Scientist: A phenylalanine sits on a strand of this site, close to a run of acidic residues. The target is a bacterial lipoate–protein ligase, or possibly one domain of it, and the binder is a nanobody, with each chain numbered sequentially.

Target: MQRAIYKVPDGKLIKILLEEEGGSISSIQITGDFFIYPEENIEQLEHALRGCTREEKALTERLEKFQHESPTEFFGLDIPSLVHTILLAQ

Starting nanobody: QVQLVESGGGLVQPGGSLRLSCVASGFTLSDSIMNWFRQAPGKEREFVAGVGWLDGSTYYADSVKGRFTVSRDDAKNTVYLQMNSLKPEDTGVYYCKRYNQETRDSLWGQGTQVTVSS

The two are predicted to dock like this:
């Protein structure tokens, strides 16, 4: 279980718990005092990251695809800050 | 055992104000993200405003920004929605909602009716 906590500049706290198998995310939980709408999309977002390698480009592309397919409003974080937090986890 | 109870709704003229309350029991607000939603007859329920826990940040739907203020009083285990400059389109049943990030479950209140009519 790898962990990160990151305070987004001019944003909110992001907390991540993740596990890897073979260099790819096998599970991830994203919490914090940010807000997303619809709130339930957080589970779909977590599922969309499964199988993604922990590389900036791969994570960004996966999250941008998710946002296009399941429009989600972010308050207190954004795709770059979420990617940054994922890459910090250890 | 766990519940949310809204109050403070009523009939008000356009331009008027109301203050809604949402009292929580069976849990403490200090670890919860708390939201207000509303539903007009024949429409889908929509997000209105919310307040986070760690630093008390607030979030608003565009339709209510500048007119509504959400706040929380953890000592009273209560969330408030101050509604100013009310319009007929604000009419609906207002619901308080708790979203639990750990269990991924939602808890809804029973709602309080707000009617804005001349």
């Amino acid at each position: 279980m790898q962990r990160a906590i990151y305070k987004v500049p001019d944003g909110k706290l992001i907390k991540i718990l993740l596990e890897e198998e073979g260099g790819s995310i096998s599970s991830i939980q994203i919490t914090g005092d940010f807000f997303i709408y619809p709130e339930e999309n957080i589970e779909q977002l977590e599922h969309a990251l499964r199988g993604c390698t922990r590389e900036e480009k791969a994570l960004t592309e996966r999250l941008e695809k998710f946002q296009h397919e399941s429009p989600t409003e972010f308050f207190g974080l954004d795709i770059p800050s979420l990617v940054h937090t994922i890459l910090l986890a250890q | 055992q766990v519940q949310l109870v809204e109050s403070g709704g009523g009939l008000v003229q356009p331009g008027g104000s109301l203050r809604l309350s949402c009292v929580a029991s069976g849990f403490t607000l200090s670890d919860s993200i708390m939201n207000w939603f509303r539903q007009a007859p024949g429409k889908e329920r929509e997000f209105v405003a919310g307040v986070g826990w760690l630093d008390g940040s607030t979030y608003y739907a565009d339709s209510v920004k500048g007119r509504f203020t959400v706040s929380r009083d953890d000592a009273k285990n209560t969330v408030y929605l101050q509604m100013n400059s009310l319009k007929p389109e604000d009419t609906g049943v207002y619901y308080c909602k708790r979203y639990n990030q750990e269990t991924r479950d939602s808890l809804w209140g029973q709602g309080t009716q707000v009617t804005v009519s001349s």

Colleague: That is the target's Phe35. All the structures and binding outcomes here are computational predictions, not measurements. Each mutant is compared with the working design, the best nanobody so far.

Scientist: In CDR2, Leu54 touches the target's Leu13 and Asp33, while Tyr59 lies against its Phe35 and Phe75 and hydrogen-bonds to the Asp33 backbone. What about Leu54 to Arg with Tyr59 to Phe?

Colleague: The mutant ranks lower and is dropped. The model cannot place it reliably, and neither mutation can be singled out.

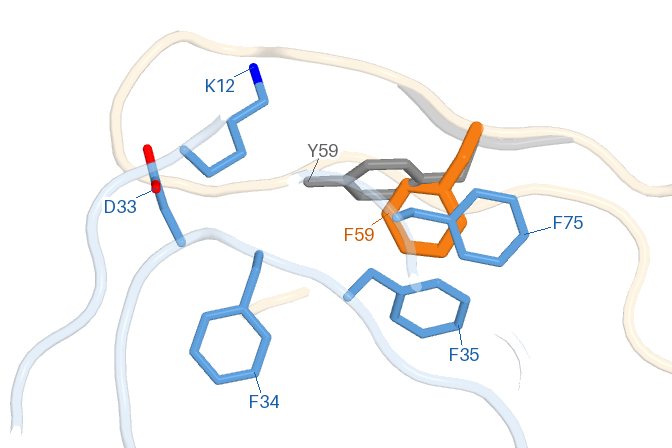
Tyr59 to Phe, overlaid on the earlier pose near target Asp33, Phe35 and Phe75, with the old side chain gray, the new one orange and the target blue. Throughout, dashed lines are the polar contacts of just the one model drawn; only those that persist from model to model count as bonds in the text.

Scientist: And Leu54 to Met alone, against the same Leu13 and Asp33?

Colleague: It is predicted to be tolerated, with no gain. Methionine, another flexible nonpolar residue, keeps both contacts, and its backbone hydrogen-bonds to Asp33. Leucine stays.

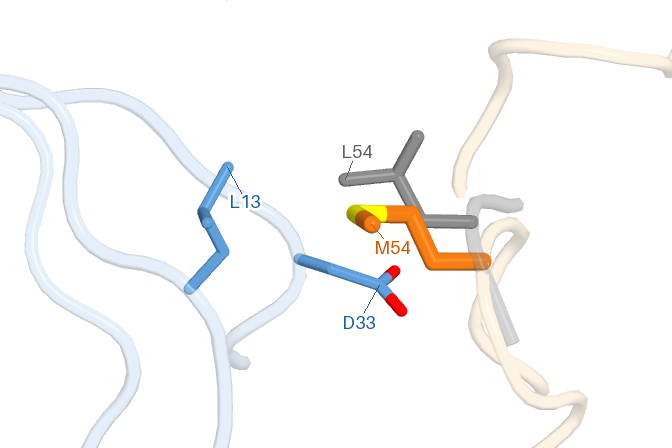
Leu54 to Met, beside target Leu13 and Asp33.

Scientist: What about Leu54 to Trp in that spot?

Colleague: The ranking hardly moves, so leucine remains. The ring also reaches the target's Lys7, but the binder's Asp55 loses its salt bridge to Lys12. There seems to be room for bulk but no reward.

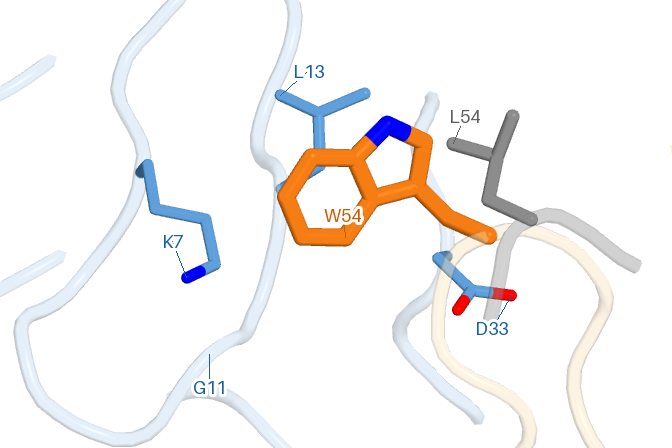
Leu54 to Trp, among target Lys7, Leu13 and Asp33.

Scientist: Ser57 hydrogen-bonds to the target's Lys12, and Tyr99 in CDR3 rests on its Glu39. How do Ser57 to Asn and Tyr99 to Ile fare together?

Colleague: The modelled interaction is about unchanged, and neither is kept. Asn57 switches to the target's Gly11 backbone, and Ile99 touches Phe35 as well as Glu39. Polar links to Lys12 and Glu39 disappear, perhaps cancelling any benefit.

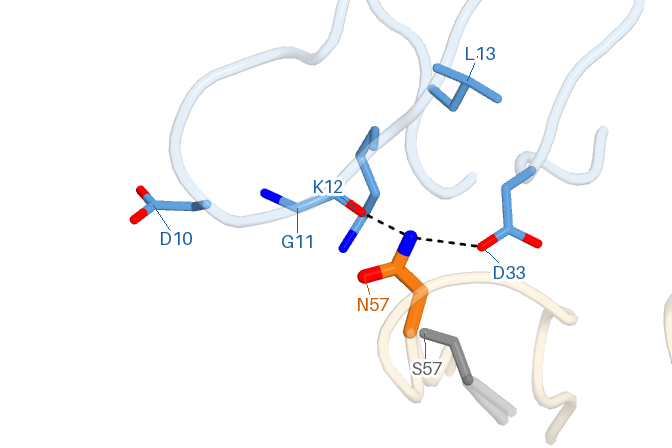
Ser57 to Asn, near target Gly11 and Lys12.

Scientist: Arg104 in CDR3 forms a salt bridge with the target's Glu46, touches Ile42 and Glu43, and hydrogen-bonds to the Ile30 backbone. What does Arg104 to His do?

Colleague: It brings a large predicted gain and becomes the working design. Histidine touches Glu43 and hydrogen-bonds to Glu46. The binder's Tyr99 now reaches Glu40 and Ile42, and its Ser106 bonds to Glu40. A shorter side chain may let the loop settle better against this helical stretch.

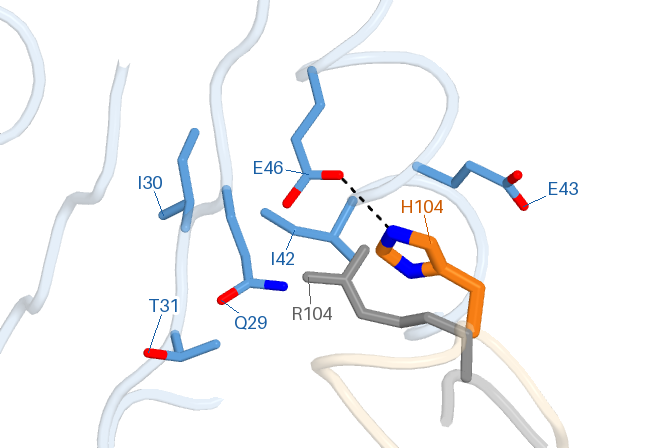
Arg104 to His, near target Ile30, Ile42, Glu43 and Glu46.

Scientist: The binder's Asn35, in CDR1, hydrogen-bonds to the target's Glu39. What about Asn35 to Glu?

Colleague: By the model, that mutant is far less likely to bind. The glutamate touches the target's Phe35 but puts a negative charge beside Glu39, and three CDR3 residues lose contact with Glu40. Repulsion is the likely cause, and asparagine stays.

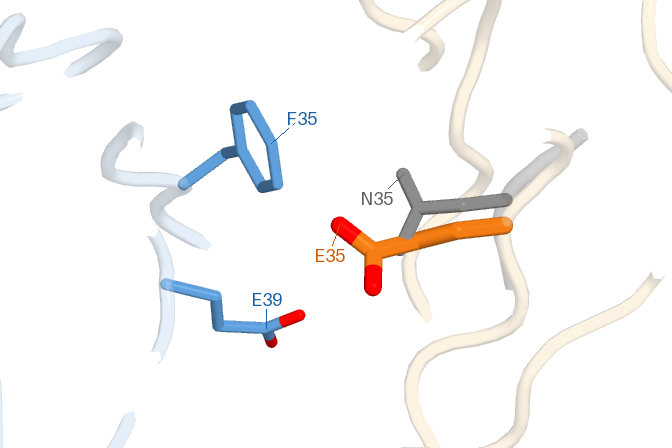
Asn35 to Glu, beside target Phe35 and Glu39.

Scientist: Trp53 in CDR2 lies against the target's Gly32 and Asp33. And Trp53 to Met?

Colleague: The modelled interaction gets much weaker, so it is discarded. A backbone hydrogen bond to Asp33 survives, but the packing is gone. A broad ring probably covers this stretch in a way a thin chain cannot.

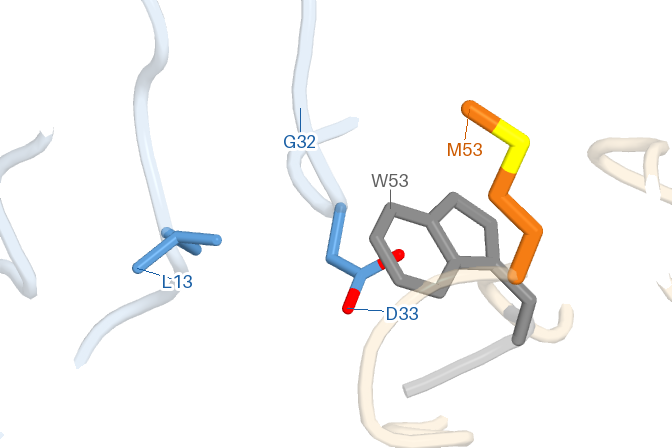
Trp53 to Met, near target Gly32 and Asp33.

Scientist: Tyr99 now spans the target's Glu39, Glu40 and Ile42. What happens with Tyr99 to Gly?

Colleague: It is predicted to be very damaging, and tyrosine stays. No dependable binding arrangement emerges. Glycine presumably leaves a gap and loosens the loop, whereas isoleucine still supplied some bulk.

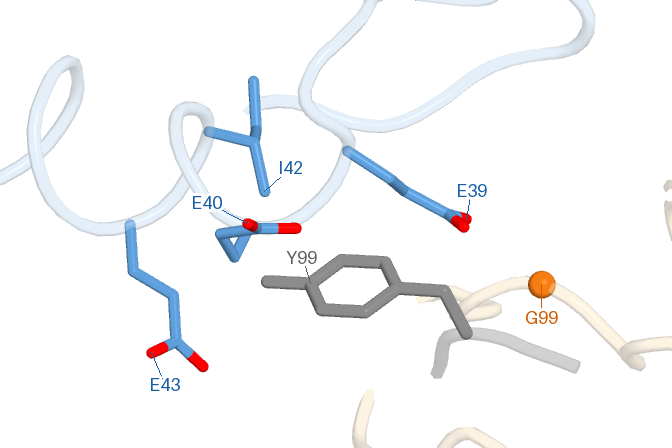
Tyr99 to Gly, near target Glu39, Glu40 and Ile42.

Scientist: Lys97 in CDR3 forms salt bridges with the target's Glu39 and Glu40. How about Lys97 to Arg?

Colleague: It ranks about level, and lysine is retained. Arginine makes both bridges, though the binder's Asn35 and Ser106 lose their hydrogen bonds. Either positive side chain appears to serve.

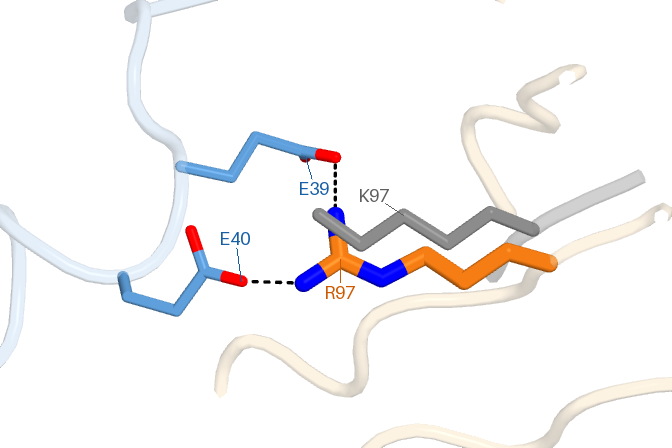
Lys97 to Arg, beside target Glu39 and Glu40.

Scientist: Ser106 hydrogen-bonds to the target's Glu40. What of Ser106 to Thr?

Colleague: That is predicted to be advantageous and joins the working design. The hydrogen bond persists, and the binder's Ile33 gains contact with the target's Phe35. That contact also appeared with Arg97, to no benefit, so the explanation may instead be that branched threonine steadies the loop.

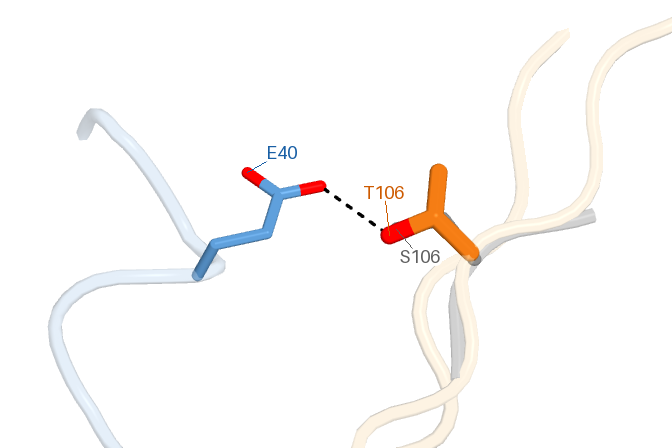
Ser106 to Thr, beside target Glu40.

Scientist: Tyr59 rests on the target's Phe35 and Phe75, while Glu102 in CDR3 only grazes its Gln29 and Thr31. What about Tyr59 to Trp with Glu102 to Met?

Colleague: The pair gives a large predicted loss and is set aside. Trp59 adds contacts with Asp33 and Phe34, and Met102 meets Gln29, but the binder's Ile33 and Trp53 lose packing. The larger ring may displace its neighbours, though either mutation could be responsible.

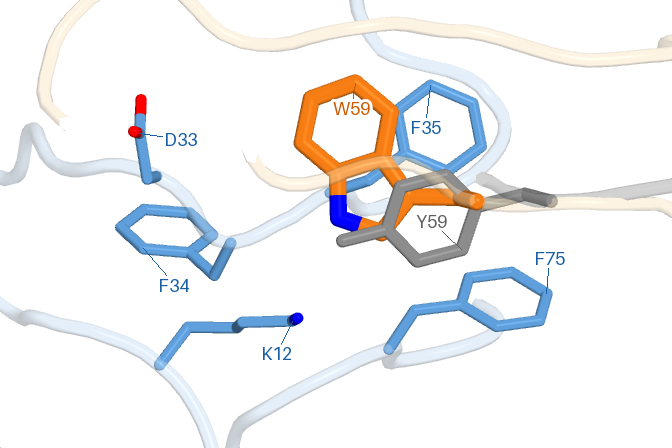
Tyr59 to Trp, among target Asp33, Phe34, Phe35 and Phe75.

Scientist: Leu54 still touches the target's Leu13 and Asp33, and Tyr99 its Glu39, Glu40 and Ile42. How does Leu54 to Arg fare with Tyr99 to Phe?

Colleague: This mutant ranks higher, and both mutations carry forward. Arg54 forms a salt bridge with Asp33, despite the target's positive Lys7 nearby. Phe99 keeps all three contacts, so the hydroxyl looks dispensable. The bridge may help, but the credit cannot be divided.

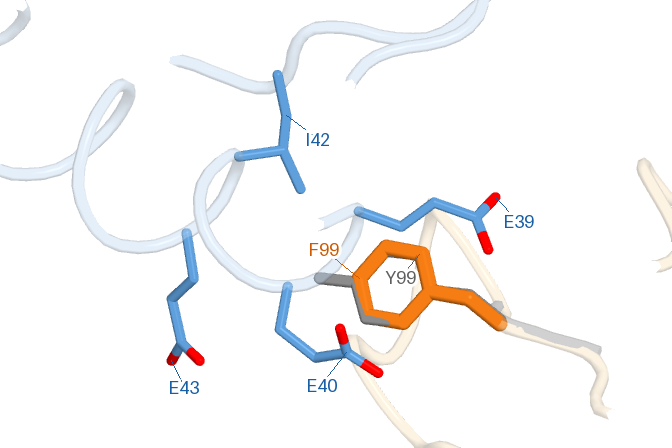
Tyr99 to Phe, against target Glu39, Glu40 and Ile42.

Scientist: Leu29 in CDR1 has no lasting target contact, and Ser57 bonds to the target's Lys12. What about Leu29 to Ile with Ser57 to Thr?

Colleague: The modelled interaction gets stronger, making this the working design. Thr57 keeps the hydrogen bond and also nestles against Lys12, and the binder's Asn35 regains its bond to Glu39. Threonine's methyl group may contribute, though Ile29, still off the interface, could act indirectly.

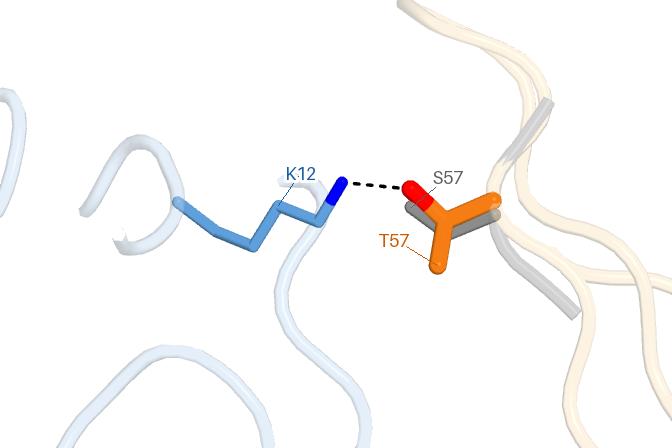
Ser57 to Thr, beside target Lys12.

Scientist: Arg54 now touches the target's Leu13 and pairs with Asp33. And Arg54 to Ile?

Colleague: It ranks far lower, so arginine stays. Isoleucine additionally reaches the target's Lys15 and Gly32, but the salt bridge vanishes, and the binder's Ile33, Phe47 and Trp53 lose packing. Losing the charge probably matters, and the branched side chain may also shift the pose.

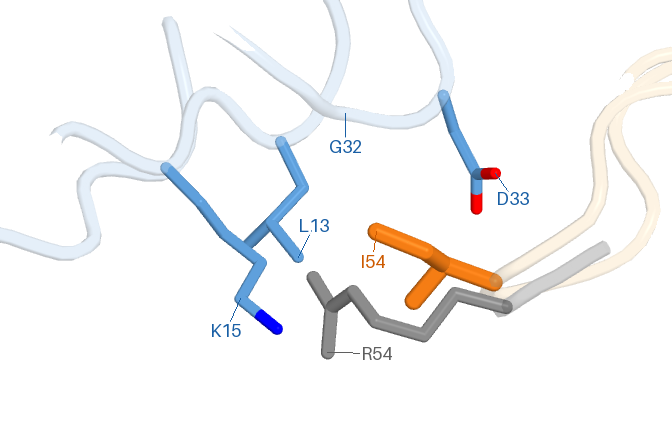
Arg54 to Ile, with the old binder overlaid on the new pose, near target Leu13, Lys15, Gly32 and Asp33.

Scientist: His104 touches the target's Glu43 and bonds to Glu46. What does His104 to Arg do in this setting?

Colleague: By the model, it is less likely to bind, and histidine is kept. Arginine recovers its original contacts, including the Glu46 salt bridge, while the binder's Thr57 loses packing against Lys12. The contacts do not really explain it, but histidine is favored in both directions.

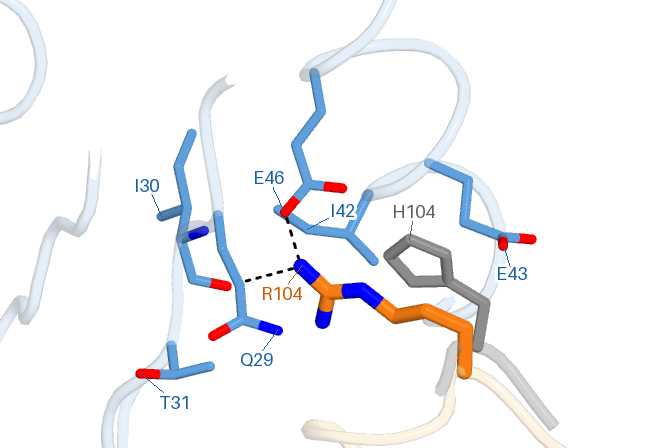
His104 to Arg, near target Ile30, Ile42, Glu43 and Glu46.

Scientist: Asp55 pairs with the target's Lys12 but sits near its negative Asp33, and Tyr59 rests on its Phe35 and Phe75. What about Asp55 to Val with Tyr59 to Arg?

Colleague: The predicted loss is large, and neither is kept. The model finds no trustworthy placement. Removing a salt bridge and an aromatic contact at once could explain that, but their shares are unknown.

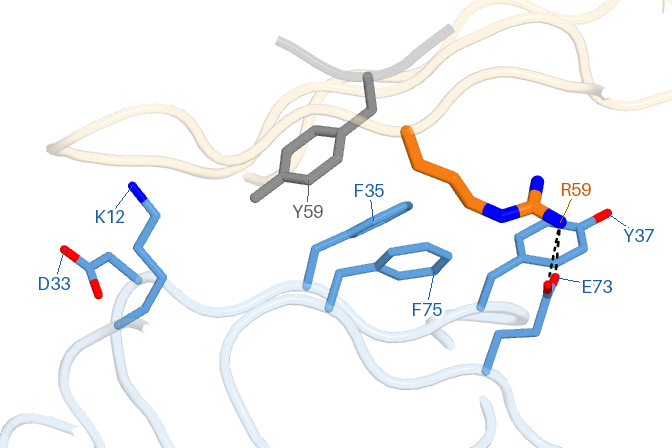
Tyr59 to Arg, near target Asp33, Phe35, Tyr37 and Phe75.

Scientist: Which design comes out best, then?

Colleague: The one carrying Ile29, Arg54, Thr57, Phe99, His104 and Thr106. It ranks far higher than the start, and its interface is modelled with confidence.

Final nanobody: QVQLVESGGGLVQPGGSLRLSCVASGFTISDSIMNWFRQAPGKEREFVAGVGWRDGTTYYADSVKGRFTVSRDDAKNTVYLQMNSLKPEDTGVYYCKRFNQETHDTLWGQGTQVTVSS

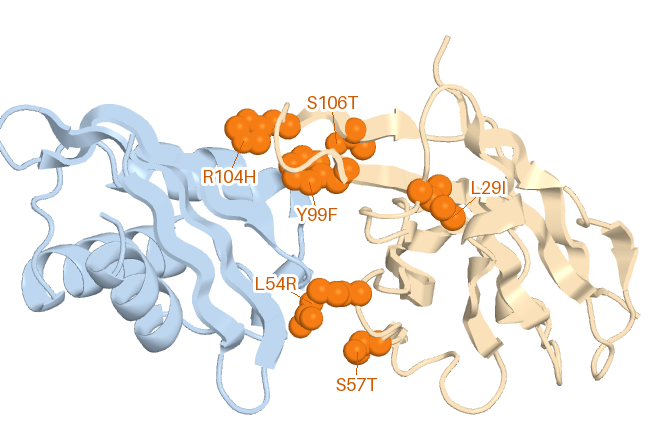
The final complex, with the target pale blue, the binder pale orange and the side chains that differ from the start as orange spheres.

Scientist: So what does this target want from a binder?

Colleague: Against its acidic helical face, the predictions favor a positive side chain at binder position 97, hydrogen bonders in Asn35, His104 and Thr106, and a bulky residue such as Phe99. The target's Phe35, Tyr37 and Phe75 are covered by the binder's Ile33, Phe37, Phe47 and Tyr59. Around the target's Asp33, the favored design has Trp53 and Arg54, with Asp55 and Thr57 holding Lys12.

The predictions disfavor an acid beside the target's Glu39 and, in the binder, Met53, Gly99, Ile54 and Arg104. Every mutant replacing Tyr59 ranks lower, though each also carries another mutation. Extra contacts alone are no guide to a predicted gain.